Editing a nanobody against a phage gp6-like connector protein

The target is the phage gp6-like head-tail connector protein from Phyllobacteriaceae.

Target sequence: MAVNLADLKAECRVLHSHEDTLLQRKLDTAKIFVESRIGQKLDEFEDGVPAPLDEAVLKVAAHLYEWRGVASETALTQIPEGFRALVNIYRKRPFA

Starting nanobody, numbered sequentially along the chain: QVQLVETGGGSVQAGDSLTLSCAASERISSFVAIGWYRQVPGKEREPVAALTIRLGRANYADSVEGRFTISRDNAKNTMYLRMSSLKPEDTAVYYCAANRDPSSYSNYQYWGQGTQVTVSS

The two are predicted to dock like this:
Amino acid sequence: MAVNLADLKAECRVLHSHEDTLLQRKLDTAKIFVESRIGQKLDEFEDGVPAPLDEAVLKVAAHLYEWRGVASETALTQIPEGFRALVNIYRKRPFA
Amino acid sequence: QVQLVETGGGSVQAGDSLTLSCAASERISSFVAIGWYRQVPGKEREPVAALTIRLGRANYADSVEGRFTISRDNAKNTMYLRMSSLKPEDTAVYYCAANRDPSSYSNYQYWGQGTQVTVSS
């Protein structure tokens, strides 16, 4: 099970519920972004999502929330390069 | 049914510390998130702190940041709110709450009956 809305709300320091739909959309976008970089779905990890990937999803989603007045495509171009190095560790390998 | 029971409330002086406990009738690990709320008579119940269970991430209201700490003890099946540097404006009835439904992230289904905290000048 991947990062959930409660986790993202904690990352963004949001205790109220009136932005839950917005936050969920940002979380969904962040999951897709991370999955595109590693080449597989987060729910395909048999032993659960590795902690660095949970962190990557949270950081991307929180970034999208901070930049919520800007189109998500534009906000994604501002994600720090260190993110890429982190997720590349988990890039899906070709079948042998 | 999940039952939550708060203890540890009482009357203290400004600047004192107090730790609230919330015993759960089911394992803490079965929850998605746990939290503490408070209510002053005549006002809406407000969130104070929340803790996500799988990732262990805590979040606090601005008014208590740096003074309160939410935690849990899985072996004792109990969650805690450590309150330090208490102020008269922290006077309220404190409730613990839990969410177990992963499809209902923003809703707390289970609530305690509350414990009174009174902080005197």

The structures and binding effects described here may be plausible, but all are computed and none is measured.

The first step puts leucine in place of Tyr105 in the binder's CDR3, and predicted affinity rises. The tyrosine lies against the target's Asn4 and Leu5, whereas the leucine meets its Gln24. Elsewhere, binder Arg54 gains a salt bridge to target Asp7 and binder Asn107 a hydrogen bond to target Lys9, while binder Thr52 lets go of Asp7 and Arg54 of the target's Ala2 backbone. The benefit may therefore come partly from a resettling of the interface. This design becomes the running best.

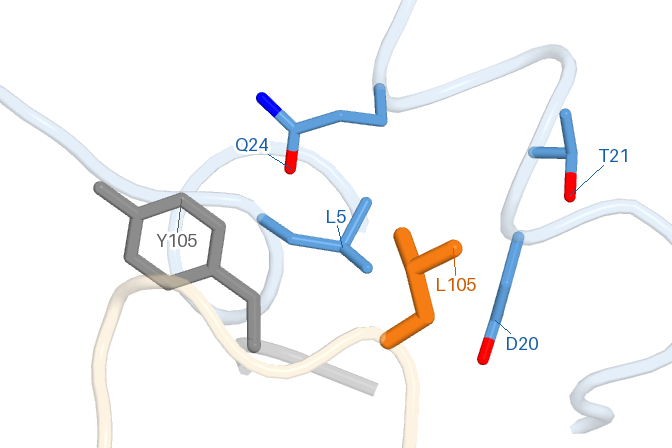
Leucine (orange) in place of Tyr105 (gray, overlaid on the new pose), with target Leu5, Asp20, Thr21 and Gln24 in blue. These views use one predicted model apiece and draw its polar contacts as dashes; the description keeps to bonds found in a majority of the models.

Next comes proline in place of Leu55 in CDR2, which gives a far poorer predicted binder. The leucine rests against target Asp7, and the variant has no reliable placement on the target. Proline restricts the backbone and lacks an amide hydrogen, so it may distort the loop.

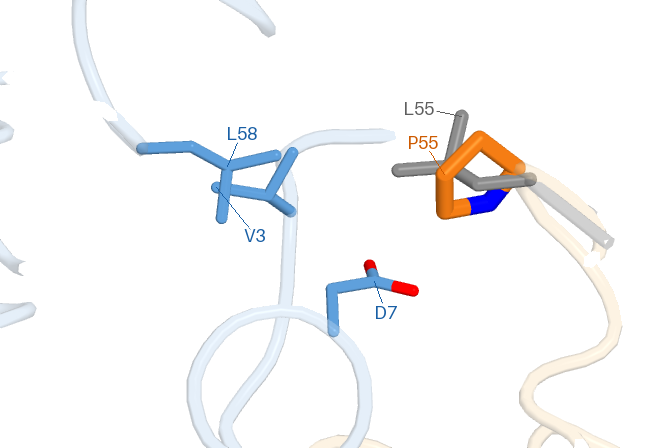
Proline in place of Leu55, overlaid on the earlier pose near target Val3, Asp7 and Leu58.

Asparagine in place of Ala50, also in CDR2, is predicted to be very harmful. The alanine only grazes target Leu15, yet replacing it leaves no convincing complex. A larger, polar side chain is probably hard to accommodate beside that hydrophobic residue.

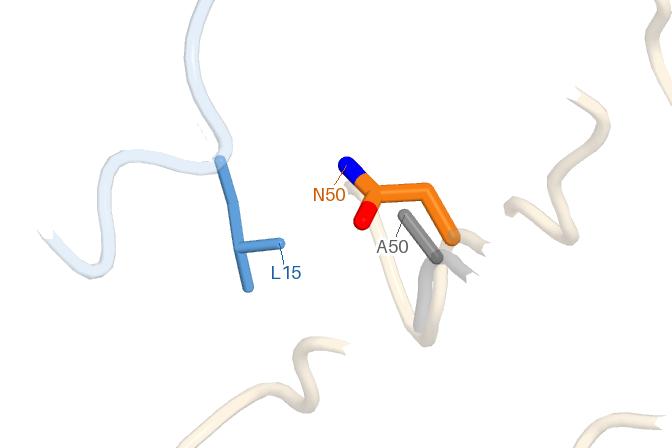
Asparagine in place of Ala50, beside target Leu15.

The fourth step combines tyrosine in place of Arg54, arginine in place of Leu55 and glutamate in place of Asn59. Predicted affinity falls steeply. In the running best, Arg54 hydrogen-bonds to the target's Met1 backbone and pairs with its Asp7 and Asp54, and Leu55 also touches Asp7. Asn59 sits against target Arg13 and Leu15 and bonds to the Val14 backbone between them. The variant cannot be placed with confidence, and none of these CDR2 edits can be singled out as the cause.

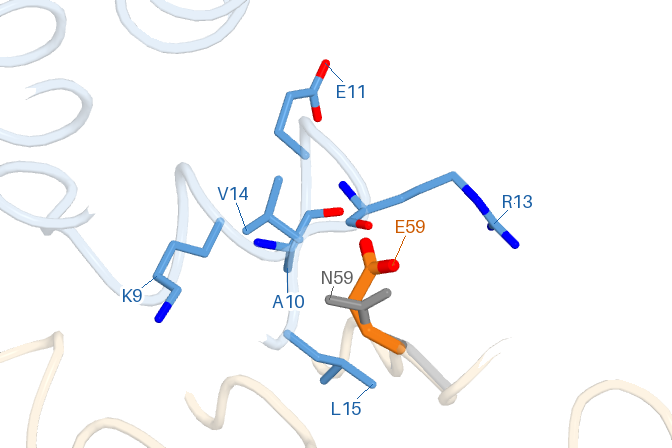
Glutamate in place of Asn59, overlaid on the earlier pose near target Glu11, Arg13, Val14 and Leu15.

With tyrosine in place of Leu55, the design is a much poorer predicted binder. The leucine's contact with target Asp7 gives way to an uncertain pose, perhaps because the ring is too bulky to sit against that helix.

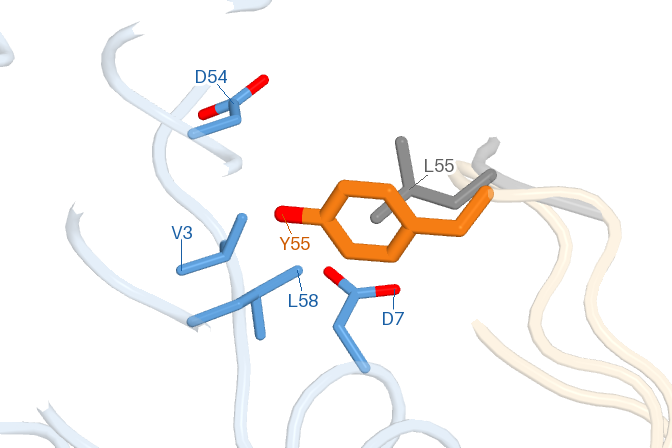
Tyrosine in place of Leu55, overlaid on the earlier pose near target Val3, Asp7, Asp54 and Leu58.

Lysine in place of Arg54 is predicted to be harmful. It touches target Met1 but loses the bond to that residue's backbone and the salt bridges to target Asp7 and Asp54. Positive charge alone seems insufficient, and arginine's broad guanidinium group may be better at spanning these partners.

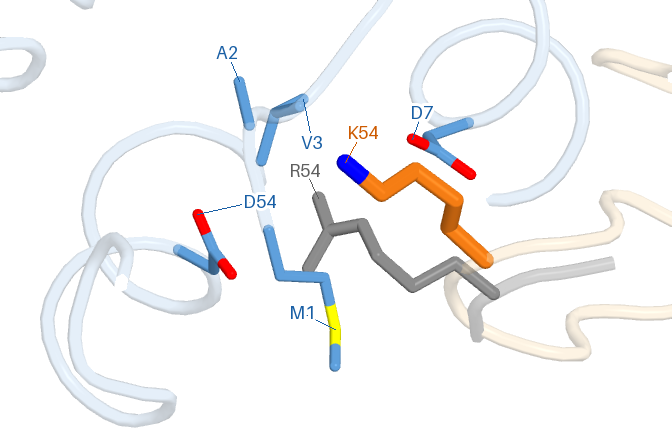
Lysine in place of Arg54, with target Met1, Asp7 and Asp54.

The seventh step puts isoleucine in place of both Arg57 and Pro102, and alanine in place of Leu105. Predicted affinity holds about level. Position 57 trades salt bridges with target Glu11 and Glu55 for packing against Asp7, Ala10 and Leu58. In CDR3, Ile102 keeps the contact with target Asn4 and adds Met1, while position 105 moves from target Gln24 to Leu5 and Ala6. The polar contacts rearranged in the first step also revert. New packing may offset the lost charge pairs, but the edits are not carried forward.

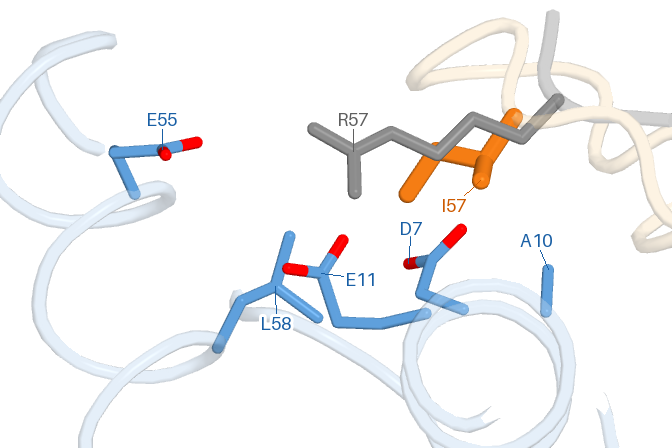
Isoleucine in place of Arg57, among target Asp7, Ala10, Glu11, Glu55 and Leu58.

Threonine in place of Ser104 in CDR3 is predicted to be harmless, though no improvement. The serine just brushes target Leu5 and the threonine finds no lasting partner, so this side chain probably matters little. Polar contacts shuffle elsewhere, with a bond gained at target Asp20 and one lost at Lys9. The serine stays.

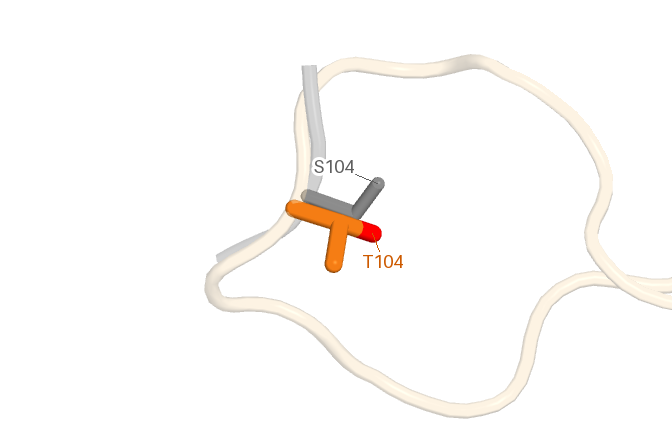
Threonine in place of Ser104, with no target residue near enough to draw.

With glutamine in place of Asn59, predicted affinity falls sharply. Asparagine fits against the target loop from Arg13 to Leu15 and bonds to its backbone, while the variant has no dependable pose. Glutamine carries the same amide one methylene farther out, which suggests that length is critical here.

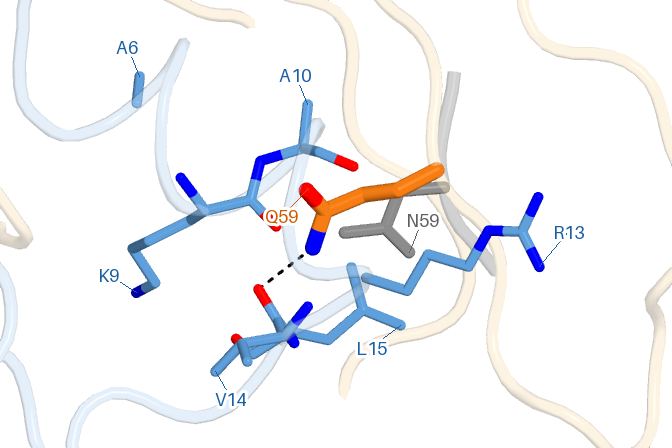
Glutamine in place of Asn59, near target Ala10, Arg13, Val14 and Leu15.

Glutamine in place of Asn107 leaves predicted affinity about the same and is not kept. The asparagine's hydrogen bond to target Lys9 and its contact with Ser17 both disappear, as does the contact of binder Leu105 with target Gln24. Binder Arg54 shifts from target Asp7 toward Met1 and Ala2. Either the lost contacts are worth little or that shift compensates.

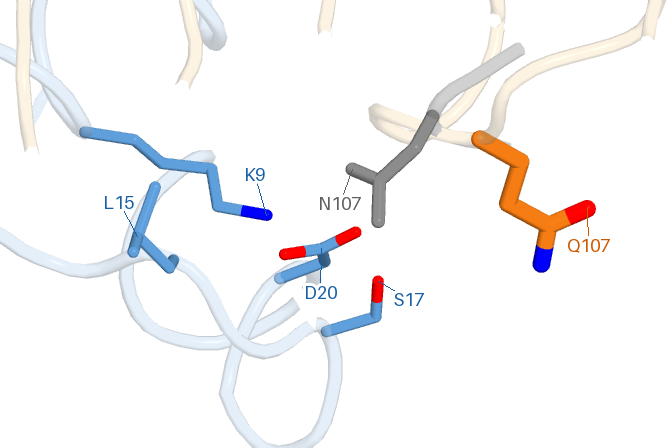
Glutamine in place of Asn107, with target Lys9, Leu15, Ser17 and Asp20.

Methionine in place of Arg54 makes a far poorer predicted binder, and no trustworthy complex emerges. Methionine is long and flexible, but it cannot replace arginine's polar bonds to the target's Met1 backbone and aspartates, which is the likely problem.

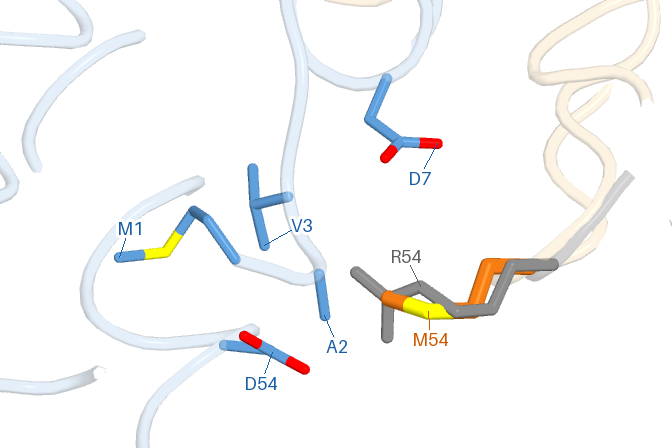
Methionine in place of Arg54, with target Met1, Asp7 and Asp54.

Predicted affinity falls with histidine in place of Arg54. The ring hydrogen-bonds to the target's Met1 backbone and Asp54, and lies against its Met1, Val3 and Asp7. These contacts look reasonable, but apparently do not repay the loss of arginine's salt bridges.

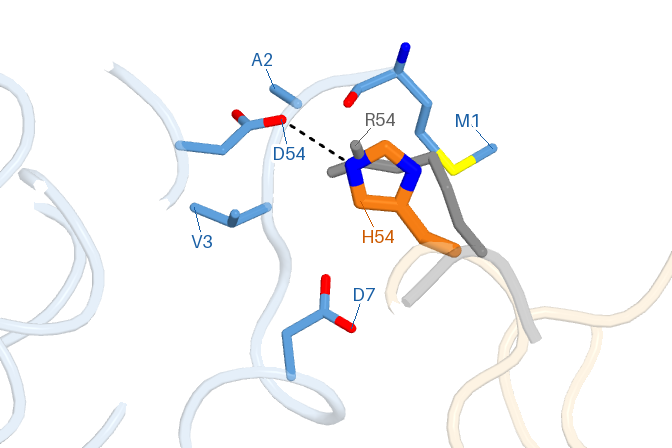
Histidine in place of Arg54, with target Met1, Val3, Asp7 and Asp54.

Tyrosine in place of Arg54, this time alone, is predicted to be helpful. Like histidine, it gives up the salt bridges and hydrogen-bonds to the target's Met1 backbone and Asp54, but it covers more surface, across Met1, Ala2, Val3, Asp7 and Asp54. Binder Thr52 and the backbone of binder Leu55 also gain hydrogen bonds to target Asp7. The larger ring plausibly fills the site better and helps seat CDR2. The loss in the fourth step thus seems to involve the other edits or the combination. The running best now carries Tyr54 and Leu105.

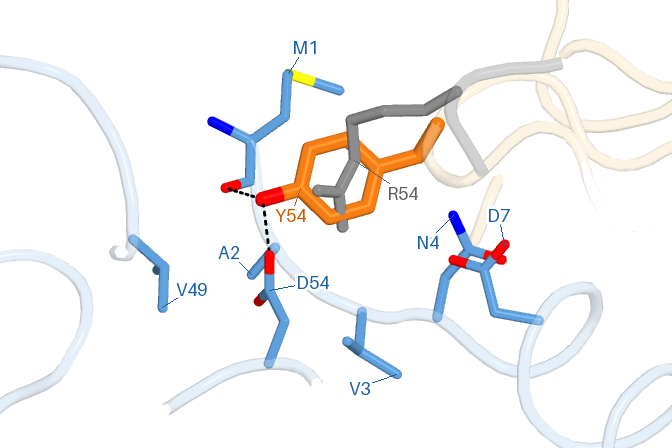
Tyrosine in place of Arg54, with target Met1, Ala2, Val3, Asp7 and Asp54.

The following step puts arginine in place of Tyr54, glutamine in place of Asn59 and threonine in place of Ser106, and predicted affinity falls a long way. The binder loses its well-defined pose. Tyr54 and Asn59 are both closely engaged beforehand, whereas Ser106 only skims target Asp20. Gln59 is the chief suspect given its earlier result alone, though the other edits may contribute.

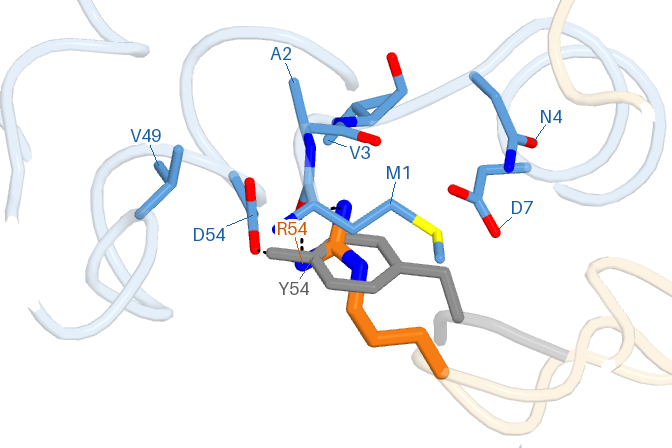
Arginine in place of Tyr54, near target Met1, Val3, Asp7 and Asp54.

Aspartate in place of Asn107 is predicted to make little difference. In this background neither side chain holds a stable contact with the target, and the running best is unchanged.

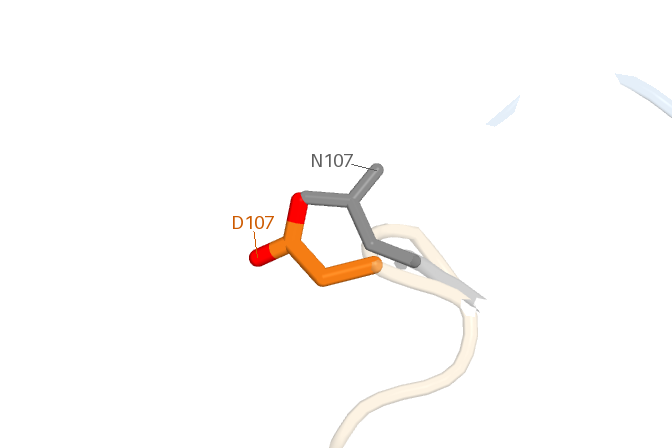
Aspartate in place of Asn107, with no target residue close enough to show.

Threonine in place of Ser103, glycine in place of Ser106 and aspartate in place of Asn107 together give a better predicted binder. Position 103 still has no steady partner. Where the serine only skims target Asp20, the Gly106 backbone hydrogen-bonds to it, and Asp107 now bonds to target Ser17. Glycine's flexibility may let CDR3 settle closer, which would explain why the aspartate alone does little, but the credit cannot be divided. All three edits enter the running best.

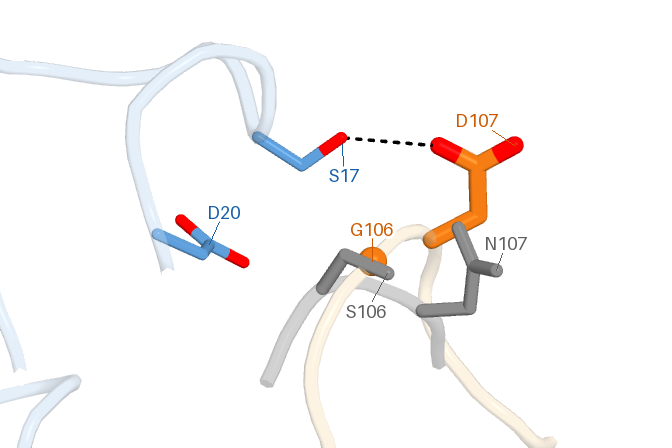
Glycine in place of Ser106 and aspartate in place of Asn107, with target Ser17 and Asp20.

Aspartate in place of Gly56, lysine in place of Arg57 and tyrosine in place of Leu105 are jointly predicted to be very harmful. Beforehand, Gly56 has no lasting target contact, Arg57 pairs with target Glu11, and Leu105 now rests on target Asp20. Afterwards the placement is too uncertain to interpret. CDR2 may need glycine for its shape, but this step cannot establish that.

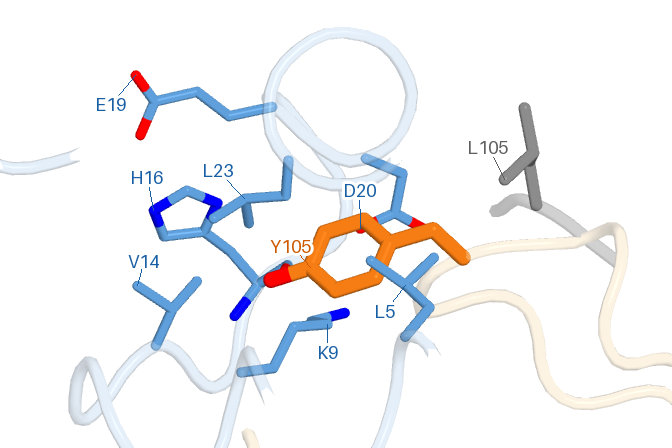
Tyrosine in place of Leu105, overlaid on the earlier pose near target Leu5, Lys9, Asp20 and Leu23.

With only tyrosine in place of Leu105, predicted affinity falls. The ring touches more of the target, adding Leu5 and Gln24 to Asp20, but binder Asp107 loses its bond to target Ser17. The extra bulk may nudge the loop out of position. The fall is smaller than in the preceding step, suggesting that the CDR2 edits there add to the damage.

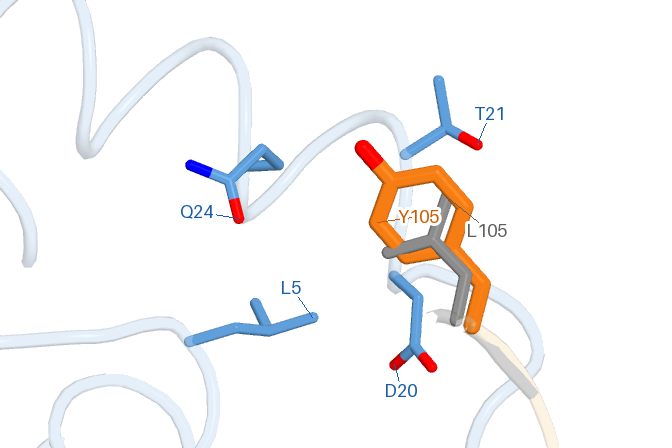
Tyrosine in place of Leu105, with target Leu5, Asp20, Thr21 and Gln24.

Asparagine in place of Thr52, arginine in place of Tyr54 and glutamate in place of Asp107 yield a much poorer predicted binder. Each replaces an engaged residue: Thr52 touches target Ala6 and bonds to Asp7, Tyr54 covers the target's N-terminus, and Asp107 bonds to target Ser17. With no credible pose for the variant, the contacts cannot say which loss matters most.

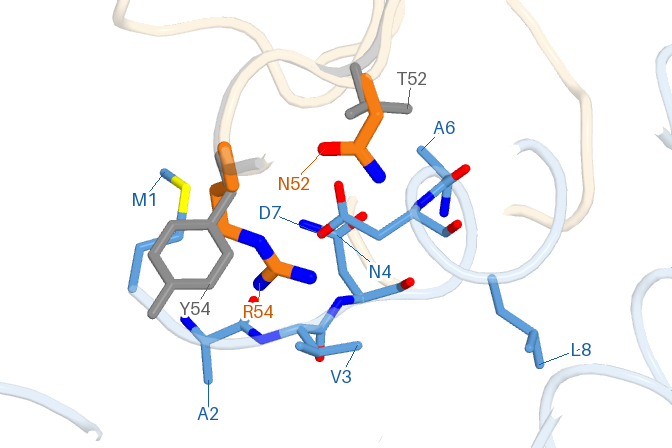
Arginine in place of Tyr54 and asparagine in place of Thr52, overlaid on the earlier pose near target Met1, Ala6 and Asp7.

The best design overall comes from the sixteenth step and differs from the start by Tyr54, Thr103, Leu105, Gly106 and Asp107. It is a far better predicted binder than the starting nanobody, although its interface is modelled with only moderate confidence.

Final sequence: QVQLVETGGGSVQAGDSLTLSCAASERISSFVAIGWYRQVPGKEREPVAALTIYLGRANYADSVEGRFTISRDNAKNTMYLRMSSLKPEDTAVYYCAANRDPTSLGDYQYWGQGTQVTVSS

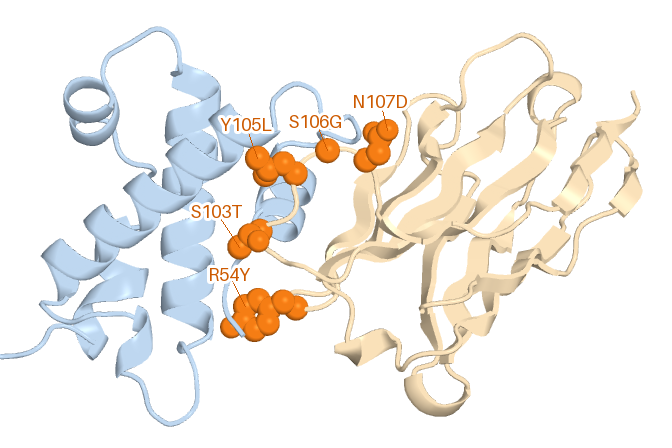
The final complex, with the target in pale blue, the binder in pale orange and the side chains that differ from the start as orange spheres.

Against this target, the predictions favor an interface carried by CDR2. Binder position 54 does best with tyrosine, whose ring covers the target's N-terminus while still offering hydrogen bonds. Arginine comes next, lysine and histidine are poorer, and methionine is much poorer. Position 59 favors asparagine's short amide against the target's Val14 backbone, and position 50 a small residue beside target Leu15. Binder Thr52 and Leu55 hold target Asp7, and binder Arg57 pairs with target Glu11, though that pairing appears replaceable in one combination. Framework Pro47 and Glu65 meet target Leu15 and Arg13 respectively, but are untested.

In CDR3, the predictions favor leucine over tyrosine at 105, and Thr103, Gly106 and Asp107 as a set that brings hydrogen bonds to target Asp20 and Ser17. The clearest things to avoid lie in CDR2: asparagine at 50, methionine at 54, proline or tyrosine at 55, and even the modest lengthening to glutamine at 59.